User: The target is the DUF2922 domain-containing protein from Acidaminococcus.

Target sequence: MYNKNHNLDIMFKDGYKNSRTVRIPCPKETLTAEAVTAAAQEIINLGTLLTDKNYPLVSMTSAKVKLVTDILDK

Starting antibody Fv, numbered sequentially along each chain: VH: EVQLVQSGAEVKKPGESLKISCKGSGYGFSFYYIGWVRQMPGKGLEWMGVIFPLNSSTRYSPSFQGQVTISADKSISTAYLQWSSLKASDTAMYYCARTLYFRYGGRYNYLMDVWGKGTTVTVSS VL: QSVLTQPPSASGTPGQRVTISCSGSSSNIGSRFVYWYQQLPGTAPKLFIYRDRPADSGVPDRFSGSKSGTSASLAISGLRSEDEADYYCAATDSSSNSLVFGTGTKVTVL

The two are predicted to dock like this:
């Protein structure tokens, strides 16, 4: 069961292999590789997100659901 | 890492059919275009077309439209290039390449970033 | 279909700078990114240059690219014997909605 502590991290590359990760909180449990790929391609095709080197994204290299827990939390 | 493995050399006679293959590994095969490039003996590179394996959407160069068939089977991470009736002029090296498709400034671009080693096709009587 | 025009050959001695031109049109080089591929004898092409410099760390930084208007150029500084190969420019062409390659340049190291 995914909740607010889970994030979908989609890692992108530009043409010089620099990375940009887009984090999406609270991902749906019904995510498929096809749906994530379609969303990633839409992000690439918008052309508004750049790497920190200011180059356009050209590919998605991974998509991972991560649980983030504050170790100081009860 | 990312690899494209192409089928072995082919020696054929005019009029025969042929289907050569390109198998991808080390990445999400279905989610990237595969492009095909012809190189006739002693000549340059000619872009033939691309396929998106997830939905089998294809695009051909005007020079190759109707001359070859590009297809894919995503369940085995393989793209294909096929002739129904070979001609002697089809004698060439054929490369597949992973092709990135992206947009910048309202304009899209193709980028062939990883290439197979090629398949030699010889068509002679 | 459009093709990008390159000189058929270029040569230099070790340590020299060699440049290769690539001439296109407003539908390709003038509006799209330019790529350069190296093809060593008997091998597949390899992406060397994305836009103005190496596409990955495996390509020497002595290779660089540039473009102005509808023309592009590849420069090889500090020419070495392993640079002897065929070089192709490439760009997307909007009029045919396809990738187009240059005619190719054979670089010879003297």
């Amino acid at each position: 069961m995914y909740n607010k502590n889970h994030n979908l991290d989609i890692m992108f590359k530009d043409g010089y292999k620099n990375s940009r990760t887009v984090r999406i909180p609270c991902p749906k449990e019904t995510l498929t590789a096809e749906a994530v790929t379609a969303a990633a391609q839409e992000i690439i095709n918008l052309g508004t997100l750049l790497t920190d080197k200011n180059y356009p994204l050209v590919s998605m290299t991974s998509a991972k659901v991560k649980l983030v827990t504050d170790i100081l939390d009860k | 890492e990312v690899q494209l493995v192409q089928s072995g050399a082919e020696v054929k006679k005019p009029g025969e059919s042929l289907k050569i293959s390109c198998k991808g590994s080390g990445y999400g095969f279905s989610f990237y275009y595969i492009g095909w490039v012809r190189q006739m003996p002693g000549k340059g590179l000619e872009w033939m077309g691309v396929i998106f394996p997830l939905n089998s959407s294809t695009r051909y160069s005007p020079s190759f439209q109707g001359q070859v068939t590009i297809s894919a089977d995503k369940s085995i991470s393989t793209a294909y290039l096929q002739w129904s009736s070979l001609k002697a002029s089809d004698t060439a090296m054929y490369y597949c390449a992973r092709t990135l498709y992206f947009r910048y400034g309202g304009r899209y671009n193709y980028l062939m970033d990883v290439w197979g080693k090629g398949t030699t096709v010889t068509v002679s009587s | 279909q459009s093709v990008l025009t390159q000189p058929p050959s270029a040569s230099g001695t070790p340590g020299q700078r060699v440049t290769i031109s690539c001439s296109g049109s407003s539908s390709n080089i003038g509006s799209r990114f330019v790529y350069w591929y190296q093809q060593l004898p008997g091998t597949a092409p390899k992406l060397f240059i994305y836009r103005d410099r190496p596409a990955d760390s495996g390509v020497p930084d002595r290779f660089s690219g540039s473009k102005s208007g509808t023309s592009a150029s590849l420069a090889i500084s500090g020419l070495r014997s392993e640079d002897e190969a065929d070089y192709y420019c490439a760009a997307t062409d909007s009029s045919s909605n396809s990738l187009v390659f240059g005619t190719g340049t054979k670089v010879t190291v003297l």

Reply: All structures and effects here are computed, so each verdict rests on a prediction, not an assay.

User: What does VH F31->M + VH L100->Y do?

Reply: F31, in CDR-H1, lies against the target's helical A33, E34 and T37, and L100, in CDR-H3, against its strand residues V58 and S59. The variant is predicted to boost binding greatly, and both mutations are kept. M31 touches target T37 and M60, while Y100 retains the strand contacts and hydrogen-bonds to target K13. VH F52 and L54 also gain contacts with the helix. Tyrosine's longer reach and hydroxyl may help, though either mutation could be responsible.

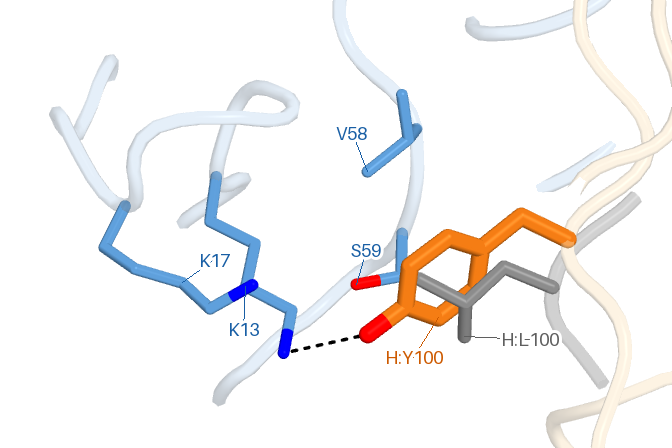
VH L100->Y beside target K13, K17, V58 and S59, with the old side chain gray, the new one orange and the target's residues blue. Throughout, dashed lines are the polar contacts of just the one model drawn; the discussion ignores those that don't recur across predictions.

User: What about VH Y32->N + VH Y108->F?

Reply: Y32 rests on target S59, and Y108, in CDR-H3, on target N45. The modelled interaction gets stronger, making this the best design so far. N32 hydrogen-bonds to S59, and F108 still meets N45. A small amide plausibly suits the serine, while the hydroxyl at 108 seems dispensable.

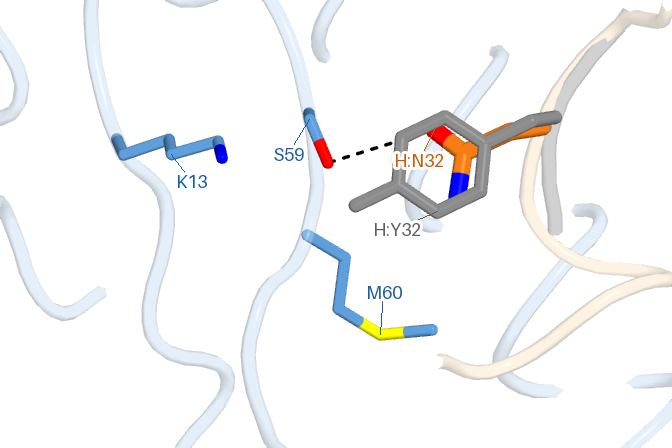
VH Y32->N with target K13, S59 and M60.

User: And VH F102->E + VH R103->H?

Reply: In CDR-H3, F102 covers target P56 and V58, and R103 lies along target N45 and G47. Predicted affinity is much lower, so neither mutation stays. No reliable bound arrangement emerges, leaving no new contacts to read. Placing a carboxylate on a nonpolar patch is a plausible cost.

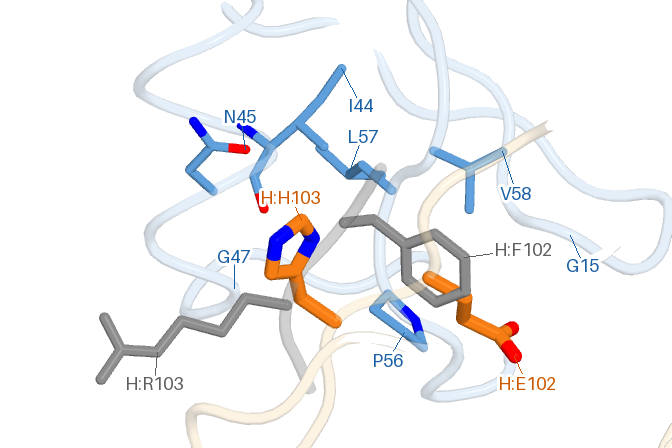
VH F102->E + VH R103->H with target G15, I44, N45, G47, P56, L57 and V58.

User: How does VH Y101->L + VL R51->I fare?

Reply: Y101 hydrogen-bonds through its backbone to target Q41, and R51, in CDR-L2, touches target Y55. This variant is a better predicted binder and becomes the best design so far. L101 preserves the backbone bond. I51 sits against both Y16 and Y55 of the target, and its backbone bonds to Y16 as that of VL Y50 lets go. A compact nonpolar side chain may fit these rings well, though its share of the gain is unknown.

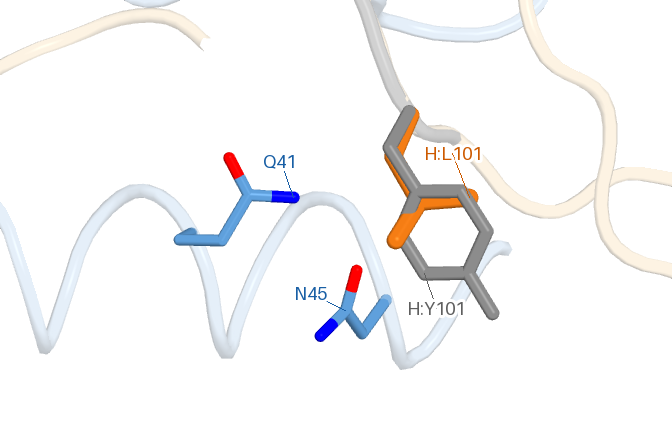
VH Y101->L with target Q41 and N45.

User: What happens with VH M31->L + VL R53->L?

Reply: M31 touches target T37 and M60, while R53, in CDR-L2, leans on target Y16 and hydrogen-bonds to Y55. The pair is predicted to impair binding severely and is dropped. L31 reaches only T37, and some CDR-H2 contacts with the helix disappear. L53 stays on Y16, adding a backbone bond, but has no polar group for Y55. Lost reach at either site could explain it.

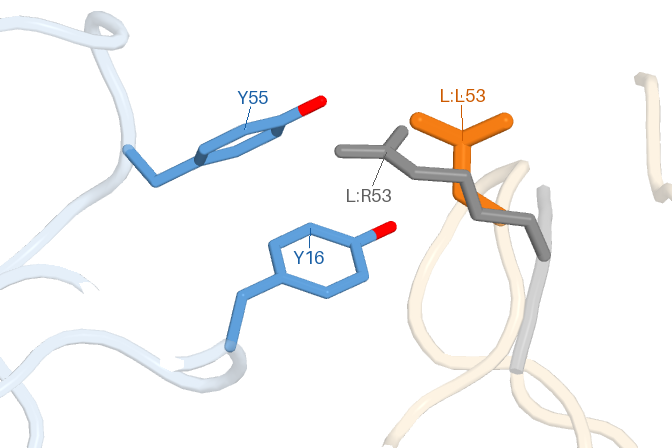
VL R53->L with target Y16 and Y55.

User: What of VH S30->R + VH F102->I?

Reply: S30, in CDR-H1, only grazes target T37, whereas F102 sits on target P56 and V58. The modelled interaction gets far weaker, with no dependable placement of the antibody, and both are discarded. Isoleucine is nonpolar but may not replace a flat ring, or the bulky arginine may interfere.

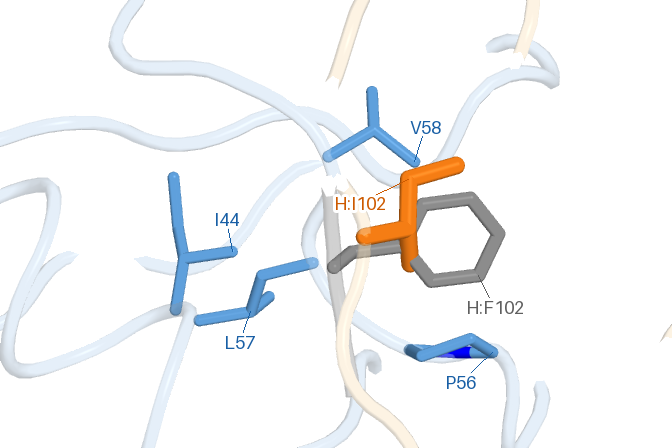
VH F102->I with target I44, P56, L57 and V58.

User: And VH F102->P + VL D52->T?

Reply: F102 covers that same patch, and D52, in CDR-L2, hydrogen-bonds to target Y16 through backbone and side chain. This is a much poorer predicted binder, so it is set aside. The prediction cannot settle on a complex. Proline removes the ring and constrains the loop, which again points to F102, although it has never changed alone.

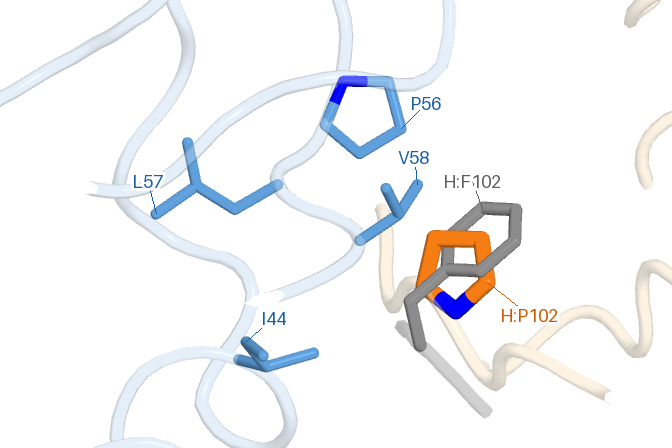
VH F102->P with target I44, P56, L57 and V58.

User: What does VH F108->M + VL P54->T do?

Reply: F108 rests on target N45, and P54, in CDR-L2, just brushes target Y16. Together they are predicted to diminish binding sharply, and neither is kept. M108 finds no lasting contact. T54 remains marginal, but nearby VL I51, R53 and A55 lose interactions with the target's tyrosines. The ring at 108 may matter, or proline may hold CDR-L2 in shape.

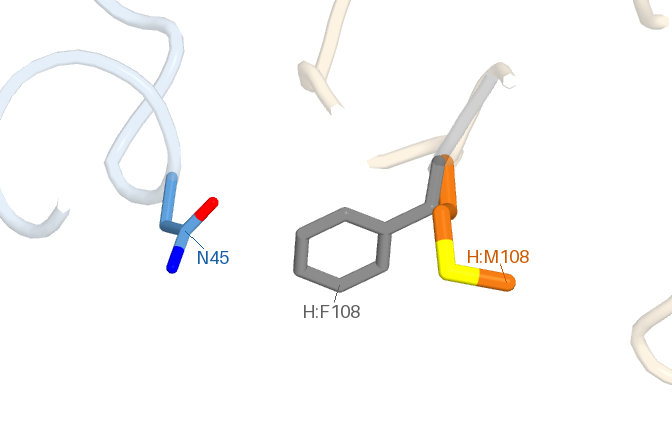
VH F108->M with target N45.

User: How about VH L101->I + VL R53->H?

Reply: L101 makes the backbone bond to target Q41, and R53 engages target Y16 and Y55. Predicted affinity is far lower, so the best design so far stands. I101 loses its bond and only skims target Q41 and I44, while H53 keeps Y16 but not the Y55 bond. Branching next to the backbone may displace residue 101, and histidine may be too short.

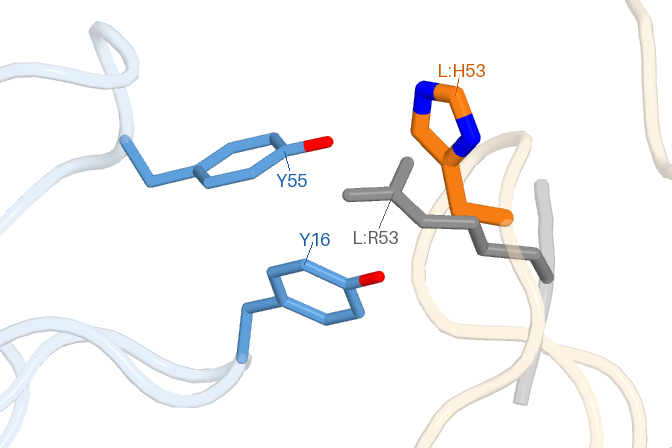
VL R53->H with target Y16 and Y55.

User: And VL I51->V + VL D52->E?

Reply: I51 touches target Y16 and Y55, and D52 hydrogen-bonds to Y16. Predicted binding is essentially unchanged, and the mutations are not adopted. Both backbone bonds to Y16 survive. V51 loses Y55, while the longer E52 moves its side-chain bond from Y16 to Y55, perhaps compensating.

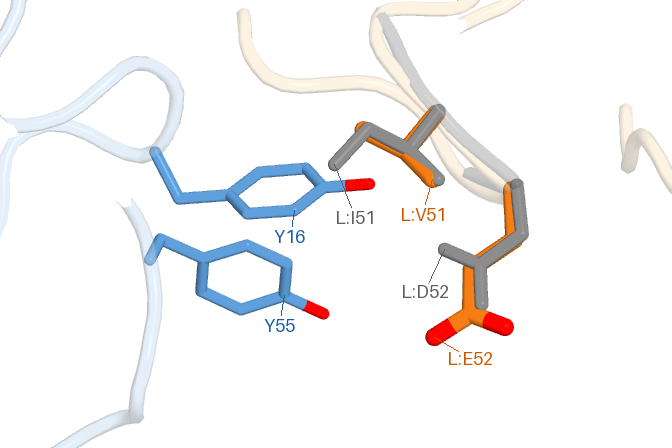
VL I51->V + VL D52->E with target Y16 and Y55.

User: What comes of VH M31->I + VL I51->W?

Reply: M31 spans target T37 and M60, and I51 lies against the target's Y16 and Y55. The variant is predicted to impair binding heavily and goes no further. I31 misses M60, and W51 retains only the backbone bond to Y16. Tryptophan may be too large to settle against the tyrosines, and isoleucine too short to stand in for methionine.

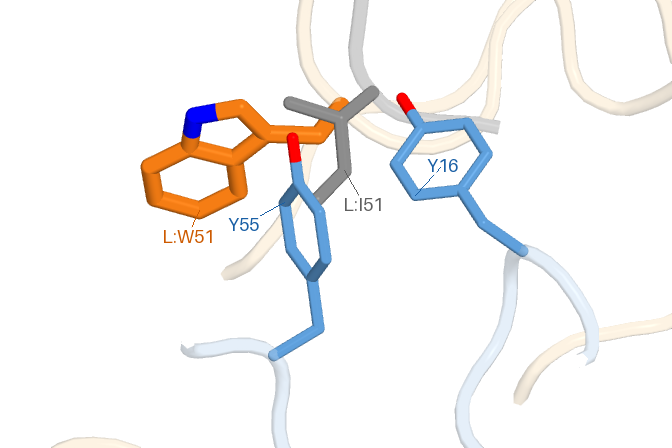
VL I51->W with target Y16 and Y55.

User: What about VH M31->W + VH R103->M?

Reply: M31 contacts target T37 and M60, and R103 lies on target N45. The modelled interaction gets weaker, so both are left behind. W31 holds M60 but not T37. M103 still touches N45, though VH F108 no longer does, and CDR-H2 loses target A38 and Q41. The bulky tryptophan may shift the fit along the helix, but the missing charge could also count.

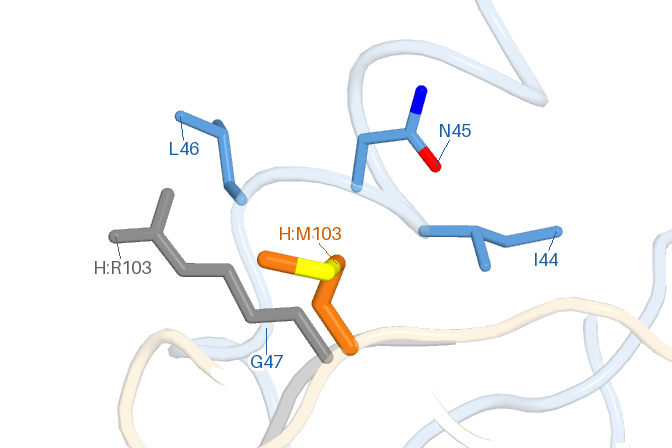
VH R103->M with target I44, N45, L46 and G47.

User: And VH Y104->L + VH F108->N?

Reply: Y104, in CDR-H3, covers the target's loop residues L50 and P56, and F108 meets target N45. The result is a far poorer predicted binder and is not retained. L104 touches only P56, and N108 has no stable partner. Both smaller side chains probably leave uncovered surface that the rings reached.

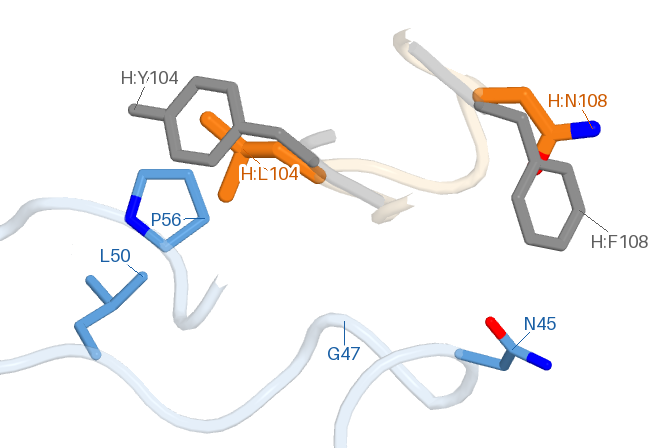
VH Y104->L + VH F108->N with target N45, G47, L50 and P56.

User: How does VL F33->I + VL Y50->Q fare?

Reply: F33, in CDR-L1, sits on target P56, and framework residue Y50 on target G15 and Y16. Predicted affinity is much lower, and neither carries forward. I33 loses touch with the target. Q50 keeps its neighbors and adds hydrogen bonds to both, which apparently cannot offset the loss of the rings. Aromatic faces often pack well against proline.

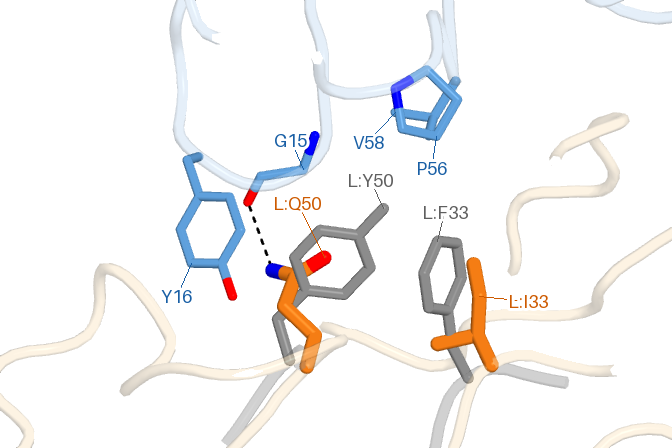
VL F33->I + VL Y50->Q with target G15, Y16, P56 and V58.

User: What does VL Y50->F + VL D56->G do?

Reply: Y50 lies against target G15 and Y16, while D56, in CDR-L2, hardly reaches target K17. The pair is predicted to diminish binding greatly and is dropped. F50 keeps its contacts and gains a backbone bond to Y16, but VL I51 loses Y16, and G56 makes no consistent contact. These shifts do not clearly explain so large a loss. Glycine may loosen the loop, or the hydroxyl or charge may matter.

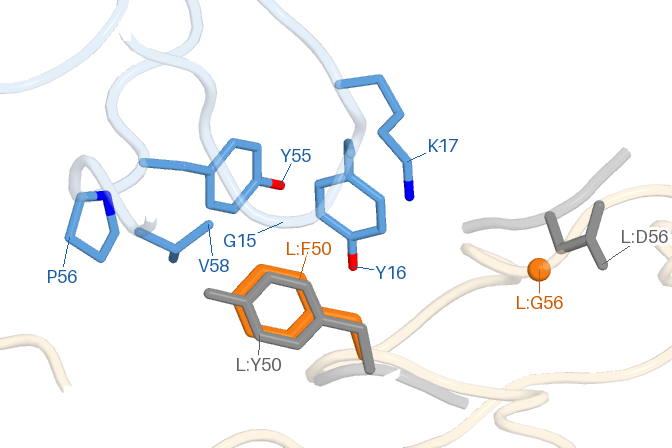
VL Y50->F + VL D56->G with target G15, Y16, K17, Y55, P56 and V58.

User: And VH M31->F + VH L54->A?

Reply: M31 touches target T37 and M60, and L54, in CDR-H2, lies along target E34, T37 and A38. The modelled interaction stays about level, so the best design so far remains. F31 reaches both T37 and M60. A54 only grazes T37, onto which VH F52 moves from Q41. Spanning T37 and M60 may matter more than methionine itself, and L54 appears replaceable in this setting.

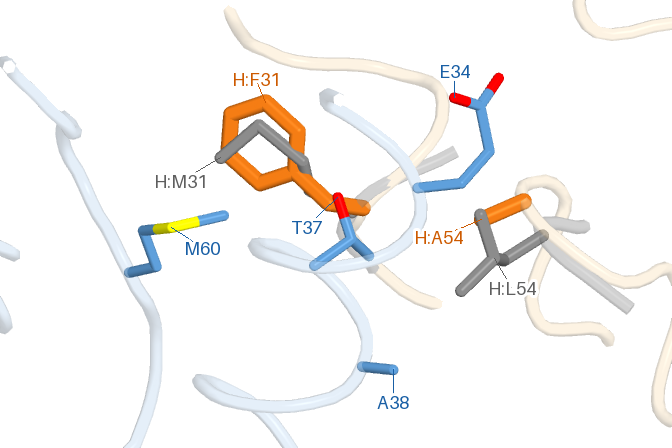
VH M31->F + VH L54->A with target E34, T37, A38 and M60.

User: Which design is best overall?

Reply: The fourth variant, carrying VH F31->M + VH Y32->N + VH L100->Y + VH Y101->L + VH Y108->F + VL R51->I. Its predicted affinity is much higher than the starting design's, and its interface is confidently modelled.

Final sequence: VH: EVQLVQSGAEVKKPGESLKISCKGSGYGFSMNYIGWVRQMPGKGLEWMGVIFPLNSSTRYSPSFQGQVTISADKSISTAYLQWSSLKASDTAMYYCARTYLFRYGGRFNYLMDVWGKGTTVTVSS VL: QSVLTQPPSASGTPGQRVTISCSGSSSNIGSRFVYWYQQLPGTAPKLFIYIDRPADSGVPDRFSGSKSGTSASLAISGLRSEDEADYYCAATDSSSNSLVFGTGTKVTVL

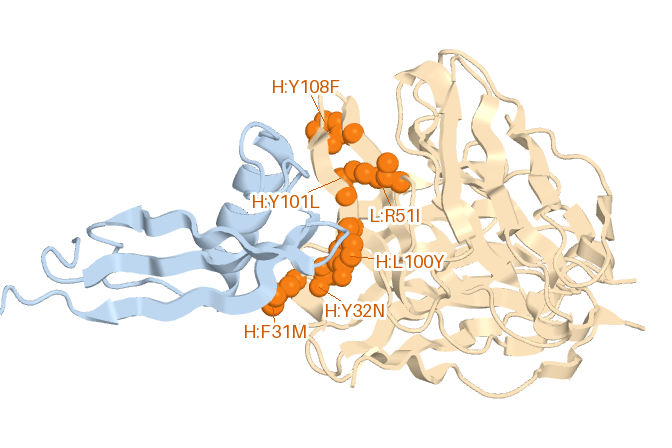
The whole final complex, with the target pale blue, the binder pale orange and side chains that differ from the start as orange spheres.

User: What does this target want from a binder?

Reply: Every mutation came paired, so single-position preferences are inferences. The predictions favor aromatic rings around the target's L50, P56 and V58, supplied by VH F102, VH Y104 and VL F33, and another at VH 108 against target N45. They also favor VH Y100 bonding to target K13, a backbone bond from VH L101 to target Q41, and methionine or phenylalanine at VH 31 spanning target T37 and M60. Asparagine at VH 32 appears to suit target S59.

Around target Y16 and Y55, they favor VL Y50, a compact nonpolar residue at VL 51, an acidic one at VL 52, and arginine at VL 53.

They disfavor replacing those rings with aliphatic or polar side chains, putting tryptophan at VL 51, shortening VL R53, and placing leucine, isoleucine or tryptophan at VH 31. Changes to VH R103, VL P54 and VL D56 also accompany weaker predicted binding, so even a lightly touching residue deserves caution.